# Changing a helical minibinder against an RsbRD N-terminal domain protein

A lone tryptophan sits in this binding site, among a mixture of greasy, polar and charged side chains, mostly on helices. The target is a bacterial RsbT co-antagonist protein RsbRD N-terminal domain-containing protein, and the binder has 93 residues. All structures and binding effects here are computed, and only experiments could confirm them.

Target sequence: MLSSKLIQLVEDHWEQITRRVIGEIRRDPELAHLGQLPDSELIEWSGNIIRNLDLWLVSGRTKEIGDTYESLGRRRYQEDIPLRELVRGTQTLKAVMVDFVRSQGLHQTAVDIYAEEELDYLVGRFFDIVLYHGVKGYEEELRKESAQPGVAGAQTAGS

Starting binder: GDDEEKEEALEALLDEMDDVIETKLLEFDAASVEDRPAVIEEMLEELRSIRRRYKALGFEDPDDIEQFDQFDDLIRHLIAFLEEFLQRLLAAQ

In silico complex, binder last:
Amino acid sequence: MLSSKLIQLVEDHWEQITRRVIGEIRRDPELAHLGQLPDSELIEWSGNIIRNLDLWLVSGRTKEIGDTYESLGRRRYQEDIPLRELVRGTQTLKAVMVDFVRSQGLHQTAVDIYAEEELDYLVGRFFDIVLYHGVKGYEEELRKESAQPGVAGAQTAGS
Amino acid sequence: GDDEEKEEALEALLDEMDDVIETKLLEFDAASVEDRPAVIEEMLEELRSIRRRYKALGFEDPDDIEQFDQFDDLIRHLIAFLEEFLQRLLAAQ
Repeated sequence: MLSSKLIQLVEDHWEQITRRVIGEIRRDPELAHLGQLPDSELIEWSGNIIRNLDLWLVSGRTKEIGDTYESLGRRRYQEDIPLRELVRGTQTLKAVMVDFVRSQGLHQTAVDIYAEEELDYLVGRFFDIVLYHGVKGYEEELRKESAQPGVAGAQTAGS
Repeated sequence: GDDEEKEEALEALLDEMDDVIETKLLEFDAASVEDRPAVIEEMLEELRSIRRRYKALGFEDPDDIEQFDQFDDLIRHLIAFLEEFLQRLLAAQ
């Protein structure tokens, strides 16, 4: 795929992208709970998204990605992160990644323009999978807590 | 087995698609403004042919069907993108 060079650019600059993601999250008043997570966790999350995008592009298989992001959704529930922040935080990461690619000044040839269109499409598909399964995992954890009264201590923190 | 042969054929079609796209877009950049719509039309014909052969592979394994559907959706999207681009080129003539 012609977008492979753009993906390599993202991987080679994953630390810069991650620093920008953390900065955007912590500046956003709508991400107050997510922004309180430690740097190490936000770095792991951002780096895992970039690695899993690359793996998904090679395999085209959704199951492994789906299982991973269901697990992350359950974790966000356990961390008392509101569901809307799970969604908005994921959208922020996507936007920073895409903006990084566009900032690299690769719009000089028809090949570059095509490669960006291919990337935009594939990244869109990947983040749809990430979001759907993240929400699914979150909702399943919420359902378990609702079925076991007296076990949950922190379900209301994010609303 | 049979699915291994189909996966090799899929990889070969995806390589052909990348080669066609790269070759045609280099031709596009080198072409005159007048000739550019014809380059995109030829590119579209080749991509539609690749898509037909891709669909004819007939995967049966559920995991391979998922991969097949994702790549077909990609090819369809890229064809639609190029069709829109062609219309913009023709409008600018």

The binder starts with its first and third helices against the target. Every change is made in the binder, and each mutant is compared with the incumbent, the best design so far.

## Phenylalanine 81 to histidine

What happens when phenylalanine 81, in the third helix, becomes histidine?

Result: Predicted binding is far weaker. Phe81 lies against the target's Glu117, whereas the mutant cannot be placed on the target reliably. Histidine is smaller and more polar, so the position may need a larger, greasier ring.

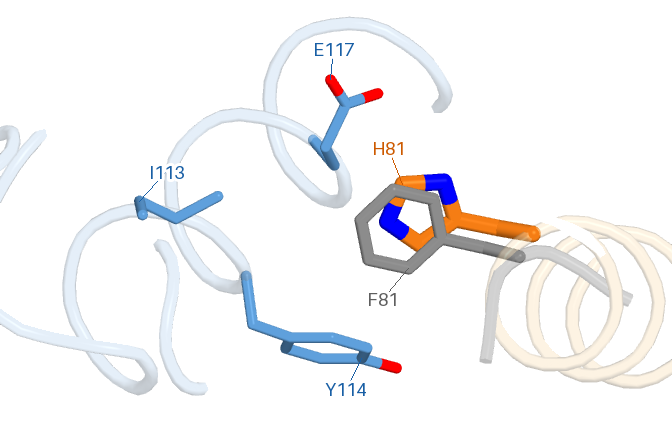
Phenylalanine 81 to histidine beside Ile113, Tyr114 and Glu117, with the old side chain gray, the new one orange and target residues blue. Here and below, any dashes link polar atoms that lie close in one sampled model; the text follows the consensus of the predictions, so the two can differ.

## Aspartate 18 to asparagine, leucine 25 to valine, leucine 26 to tyrosine

How does the first helix take aspartate 18 to asparagine, leucine 25 to valine and leucine 26 to tyrosine together?

Result: Predicted affinity falls sharply, and no dependable complex emerges. In the incumbent, Asp18 hydrogen-bonds to the backbone of target Met1, Leu25 nestles against target Ala110, Val111 and Tyr114, and Leu26 grazes Val111. A shorter valine might leave that nonpolar patch underfilled, but the three changes cannot be separated.

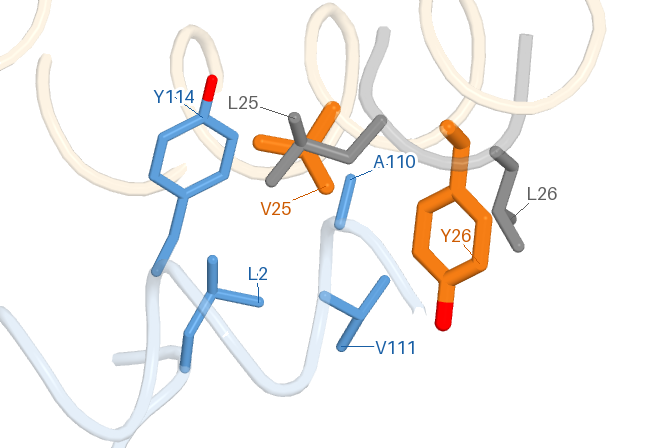
Leucine 25 to valine and leucine 26 to tyrosine, with target Leu2, Ala110, Val111 and Tyr114.

## Phenylalanine 81 to tyrosine

What does changing phenylalanine 81 to tyrosine do?

Result: Predicted affinity is about the same, and the incumbent stays. Tyrosine rests on target Glu117 as phenylalanine does, although the binder's Leu82 loses touch with target Tyr114. Beside the histidine mutant, this suggests that the six-membered ring matters and an added hydroxyl is tolerated.

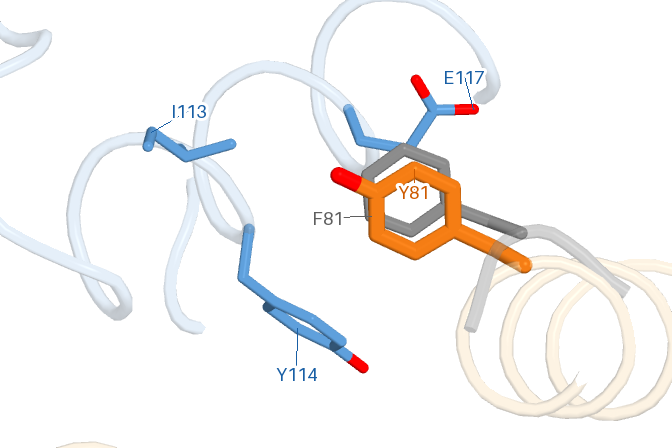
Phenylalanine 81 to tyrosine, with target Ile113, Tyr114 and Glu117.

## Aspartate 2 to glutamate, leucine 26 to phenylalanine, aspartate 73 to glycine

What comes of combining aspartate 2 to glutamate, leucine 26 to phenylalanine and aspartate 73 to glycine?

Result: Predicted binding is stronger, and all three changes carry forward. In the first helix, position 2 has no lasting target contact in either form, and position 26 still only brushes target Val111. In the third, Asp73 gives up a salt bridge to target Arg125, leaving a glycine that skims target Tyr121. The contacts do not explain the gain, though that bridge appears dispensable.

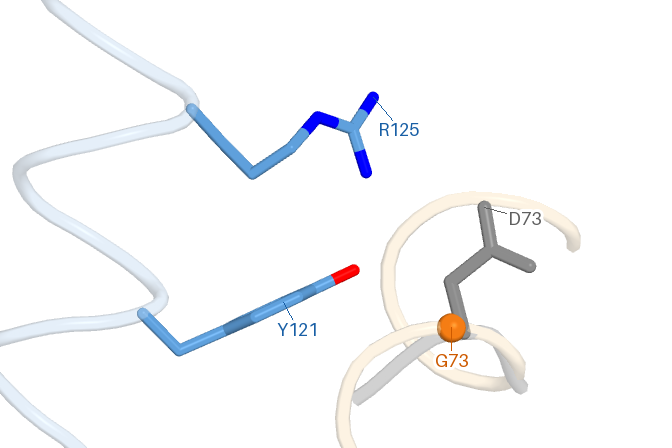
Aspartate 73 to glycine, with target Tyr121 and Arg125.

## Leucine 14 to serine

How does the design respond to changing leucine 14 to serine in the first helix?

Result: Predicted affinity is lower. Neither side chain keeps contact with the target, and a new hydrogen bond from binder Gln70 to the backbone of target Trp56 does not account for the loss. Leucine may help support the binder's own fold, which a small polar serine would do less well.

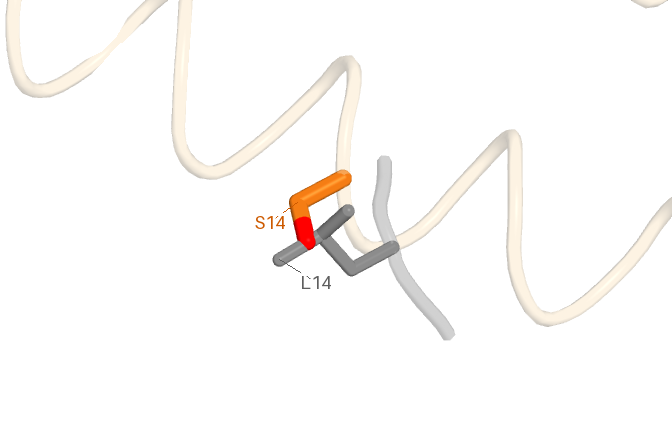
Leucine 14 to serine, with no target residue near enough to draw.

## Glutamine 70 to phenylalanine

What follows from changing glutamine 70 to phenylalanine in the third helix?

Result: Predicted affinity rises, making this mutant the incumbent. Gln70 touches target Trp56 and hydrogen-bonds to target Thr62. Phenylalanine trades that bond for wider contact with the target's Trp56, Gly60 and Leu122, and this largely nonpolar surface probably suits a ring better than an amide. Binder Glu66 also gains a hydrogen bond to the Thr62 backbone, and binder Leu74 reaches target Met1.

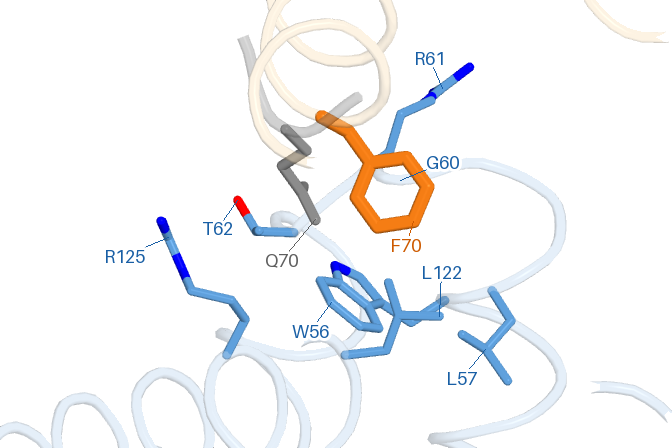
Glutamine 70 to phenylalanine, with target residues including Trp56, Gly60, Thr62 and Leu122.

## Leucine 74 to methionine

One helical turn along, what is the effect of leucine 74 to methionine?

Result: Predicted binding is essentially unchanged, so leucine stays. Leu74 sits against the target's Met1, Tyr121 and Leu122. Methionine keeps these contacts and extends to target Glu118. Both side chains are hydrophobic and similar in volume, so they probably fill the space equally well.

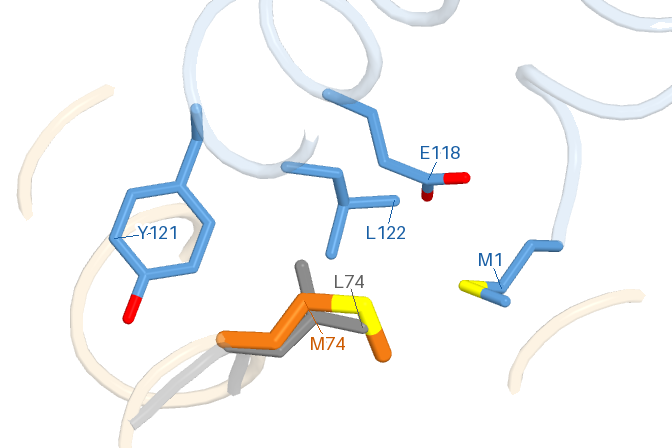
Leucine 74 to methionine, with target Met1, Glu118, Tyr121 and Leu122.

## Leucine 74 to serine

And what is the effect of leucine 74 to serine?

Result: Predicted affinity drops steeply. Serine loses target Met1 and scarcely reaches target Tyr121 and Leu122. Since methionine can stand in for leucine, the likely requirement is nonpolar bulk, which serine lacks.

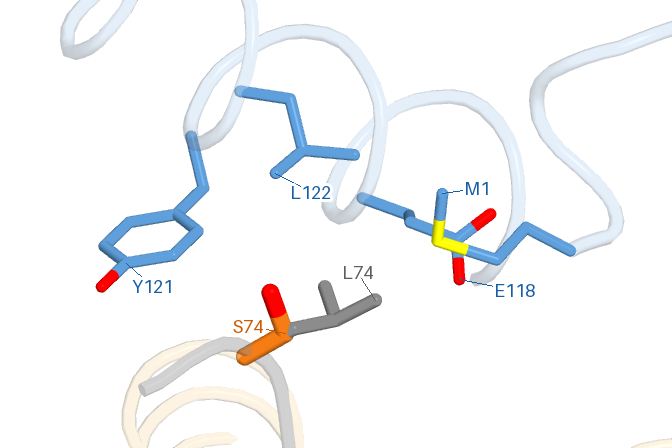
Leucine 74 to serine, with target Met1, Glu118, Tyr121 and Leu122.

## Leucine 25 to isoleucine

Back in the first helix, how does leucine 25 to isoleucine fare?

Result: Predicted binding is much weaker. Isoleucine meets the same target residues, Ala110, Val111 and Tyr114, although binder Asp29 no longer rests on target Thr109. So small a shift hardly explains so large a loss. Isoleucine branches next to the backbone, as does the earlier valine, and that shape may fit the helix or the patch poorly.

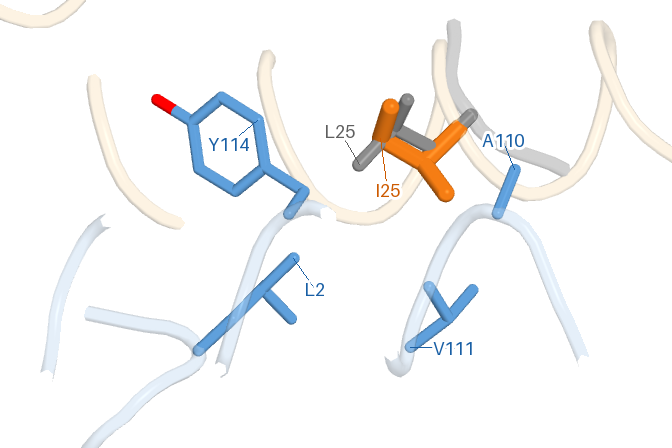
Leucine 25 to isoleucine, with target Leu2, Ala110, Val111 and Tyr114.

## Glutamine 67 to threonine, glycine 73 to asparagine

What do glutamine 67 to threonine and glycine 73 to asparagine do to the third helix's interface?

Result: Predicted affinity is higher, and both changes join the incumbent. Gln67 only grazes target Val58 and Ser59. The shorter Thr67 settles against Ser59 and hydrogen-bonds to its backbone and to target Arg61, while binder Phe70 also reaches Ser59. Asn73 merely brushes target Tyr121, losing the hydrogen bond made by the glycine backbone. The contacts point toward threonine, but neither change is tested alone.

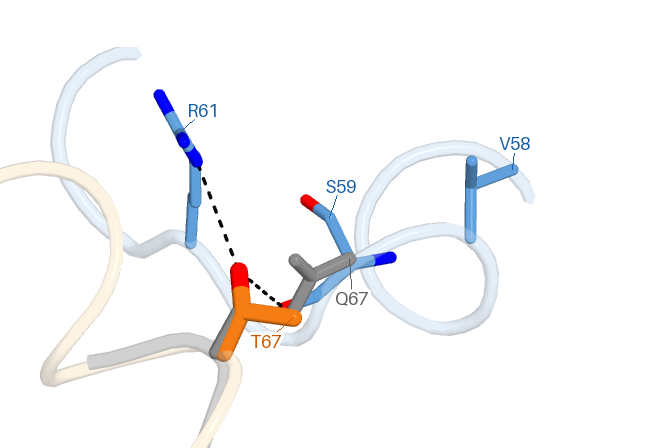
Glutamine 67 to threonine, with target Val58, Ser59 and Arg61.

## Aspartate 29 to isoleucine, phenylalanine 70 to tryptophan, asparagine 73 to tyrosine

What happens with aspartate 29 to isoleucine, phenylalanine 70 to tryptophan and asparagine 73 to tyrosine?

Result: Predicted affinity is far lower, with no trustworthy binding arrangement. Asp29, in the first helix, normally touches target Thr109 and hydrogen-bonds to the backbone of target Ala110, a bond isoleucine's side chain cannot make. Bigger rings might also crowd the spots where Phe70 meets target Trp56 and Asn73 skims target Tyr121. Any of these could contribute.

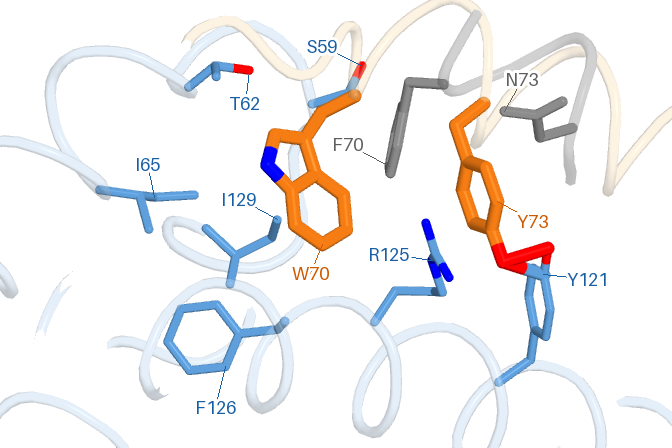
Phenylalanine 70 to tryptophan and asparagine 73 to tyrosine, with target residues including Ser59, Thr62, Tyr121, Arg125 and Phe126.

## Glutamate 22 to aspartate, phenylalanine 71 to valine, histidine 77 to asparagine

How do glutamate 22 to aspartate in the first helix, with phenylalanine 71 to valine and histidine 77 to asparagine in the third, affect the design?

Result: Predicted binding is far weaker, and the mutant's placement is uncertain. In the incumbent, Glu22 lightly touches target Leu2 and Val111, and Phe71 grazes target Val58. His77 does more, hydrogen-bonding to target Glu117 and leaning on target Tyr121. Losing it is a plausible cause, though all three side chains shrink at once.

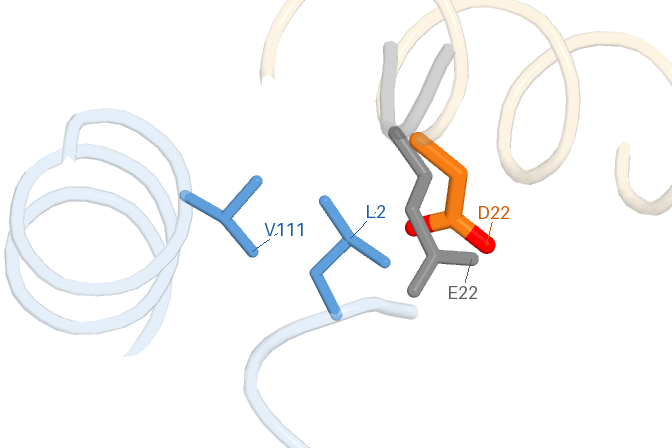
Glutamate 22 to aspartate, laid onto the earlier design's pose, with target Leu2 and Val111.

## Histidine 77 to phenylalanine

What does histidine 77 to phenylalanine do on its own?

Result: Predicted affinity falls a long way. The new ring still meets target Tyr121 but cannot hydrogen-bond to target Glu117. The binder shifts, gaining contacts that include its Phe68 against target Ile129, while its Met43 leaves target Tyr114 and its Asp63 and Asp64 lose bonds to target Arg61. Histidine's polar ring probably helps hold the helix in position.

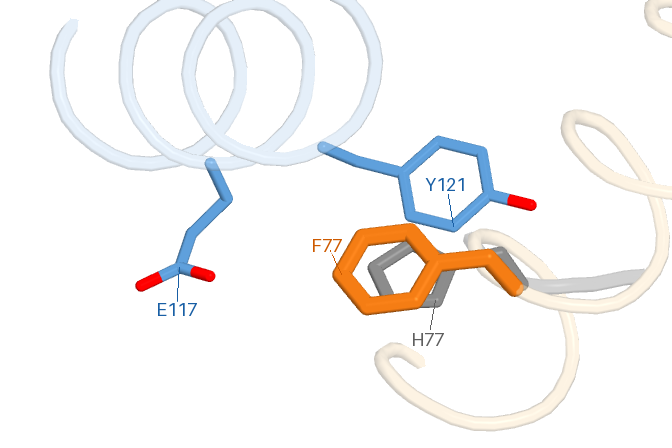
Histidine 77 to phenylalanine, with target Glu117 and Tyr121.

## Asparagine 73 to threonine

What is the outcome of changing asparagine 73 to threonine?

Result: Predicted binding is much weaker. Threonine presses more fully on target Tyr121, but binder Asp63 and Asp64 lose bonds to target Arg61, and binder Glu66 loses its hydrogen bond to the backbone of target Thr62. Unlike aspartate, glycine and asparagine, threonine branches beside the backbone, and it may nudge the helix away from those partners.

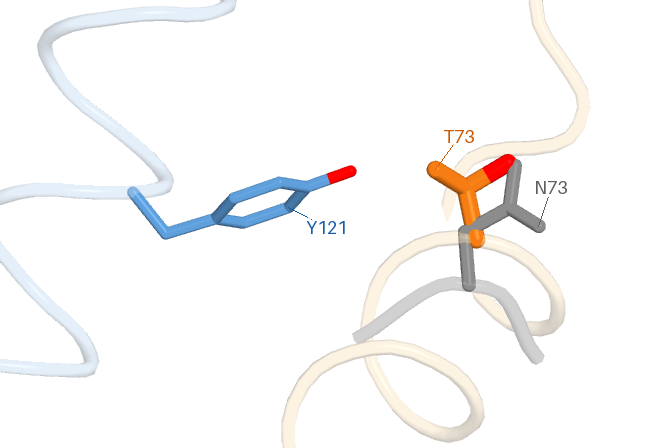
Asparagine 73 to threonine, with target Tyr121.

## Aspartate 29 to asparagine, leucine 74 to isoleucine

How does the pairing of aspartate 29 to asparagine with leucine 74 to isoleucine fare?

Result: Predicted affinity is much lower, and no convincing complex forms. Asparagine removes a charge that may strengthen the bond to the backbone of target Ala110. Isoleucine keeps the bulk that faces target Met1, Tyr121 and Leu122 but reshapes it. Either change, or both, could be responsible.

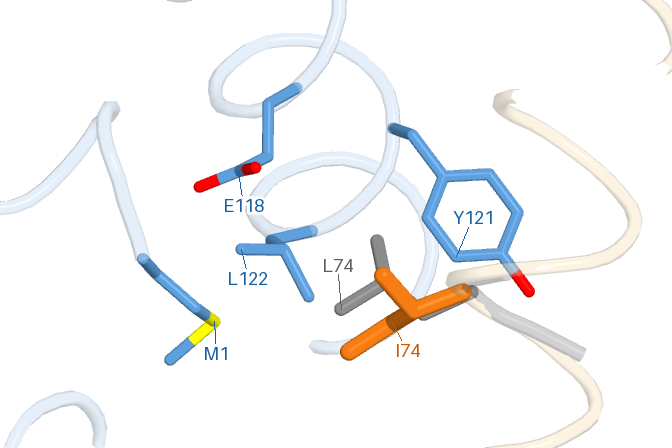
Leucine 74 to isoleucine, laid onto the earlier design's pose, with target Met1, Glu118, Tyr121 and Leu122.

## Glutamate 7 to arginine

What comes of changing glutamate 7 to arginine in the first helix?

Result: Predicted affinity rises, and the change is kept. Neither residue holds a target contact. Elsewhere, binder Asp63 gains a salt bridge to target Arg61, while binder Asp18 and Glu66 pack less closely on target Met1 and Thr62, respectively. The effect seems indirect, perhaps through easing charge repulsion in a very acidic binder.

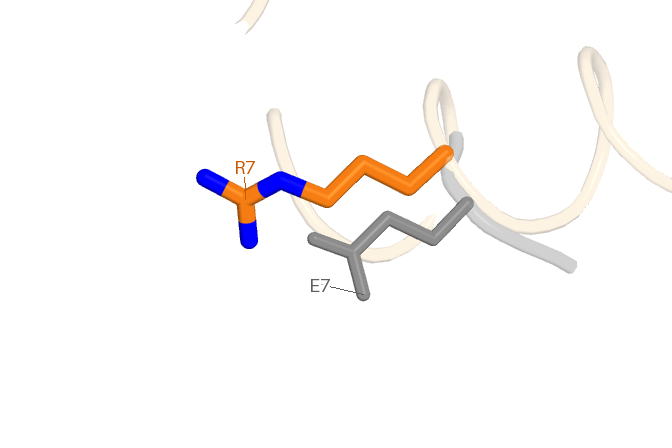
Glutamate 7 to arginine, with no target residue near enough to draw.

## The resulting design

The best design overall is this last mutant, with far stronger predicted binding than the start and a confidently modelled interface. It carries aspartate 2 to glutamate, glutamate 7 to arginine, leucine 26 to phenylalanine, glutamine 67 to threonine, glutamine 70 to phenylalanine and aspartate 73 to asparagine, by way of glycine.

Final binder: GEDEEKREALEALLDEMDDVIETKLFEFDAASVEDRPAVIEEMLEELRSIRRRYKALGFEDPDDIETFDFFDNLIRHLIAFLEEFLQRLLAAQ

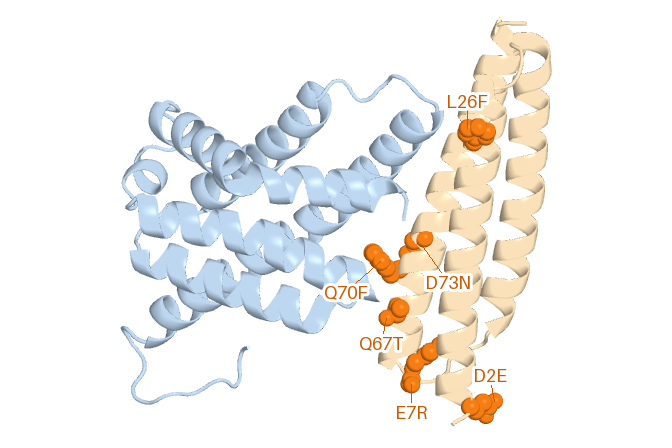
The whole final complex, with the target pale blue, the binder pale orange and side chains that differ from the start as orange spheres.

## What does this target want from a binder?

The predictions favor well-fitted hydrophobic side chains on the binder: leucine at 25 against target Ala110, Val111 and Tyr114, phenylalanine at 70 against target Trp56 and Leu122, leucine or methionine at 74 beside target Met1 and Tyr121, and phenylalanine or tyrosine at 81 over target Glu117. Binder Ile21, Leu78 and Leu82 also cover Tyr114, though they are never varied.

The favored design adds specific polar links. Binder His77 bonds to target Glu117, and binder Asp18 and Asp29 to the target backbone. Binder Asp63, Asp64, Glu66 and Thr67 engage the target stretch from Ser59 to Thr62, especially Arg61.

In the binder, the predictions argue against branching next to the backbone at 25 or 73, a small polar residue at 14 or 74, histidine at 81 and a purely nonpolar ring at 77.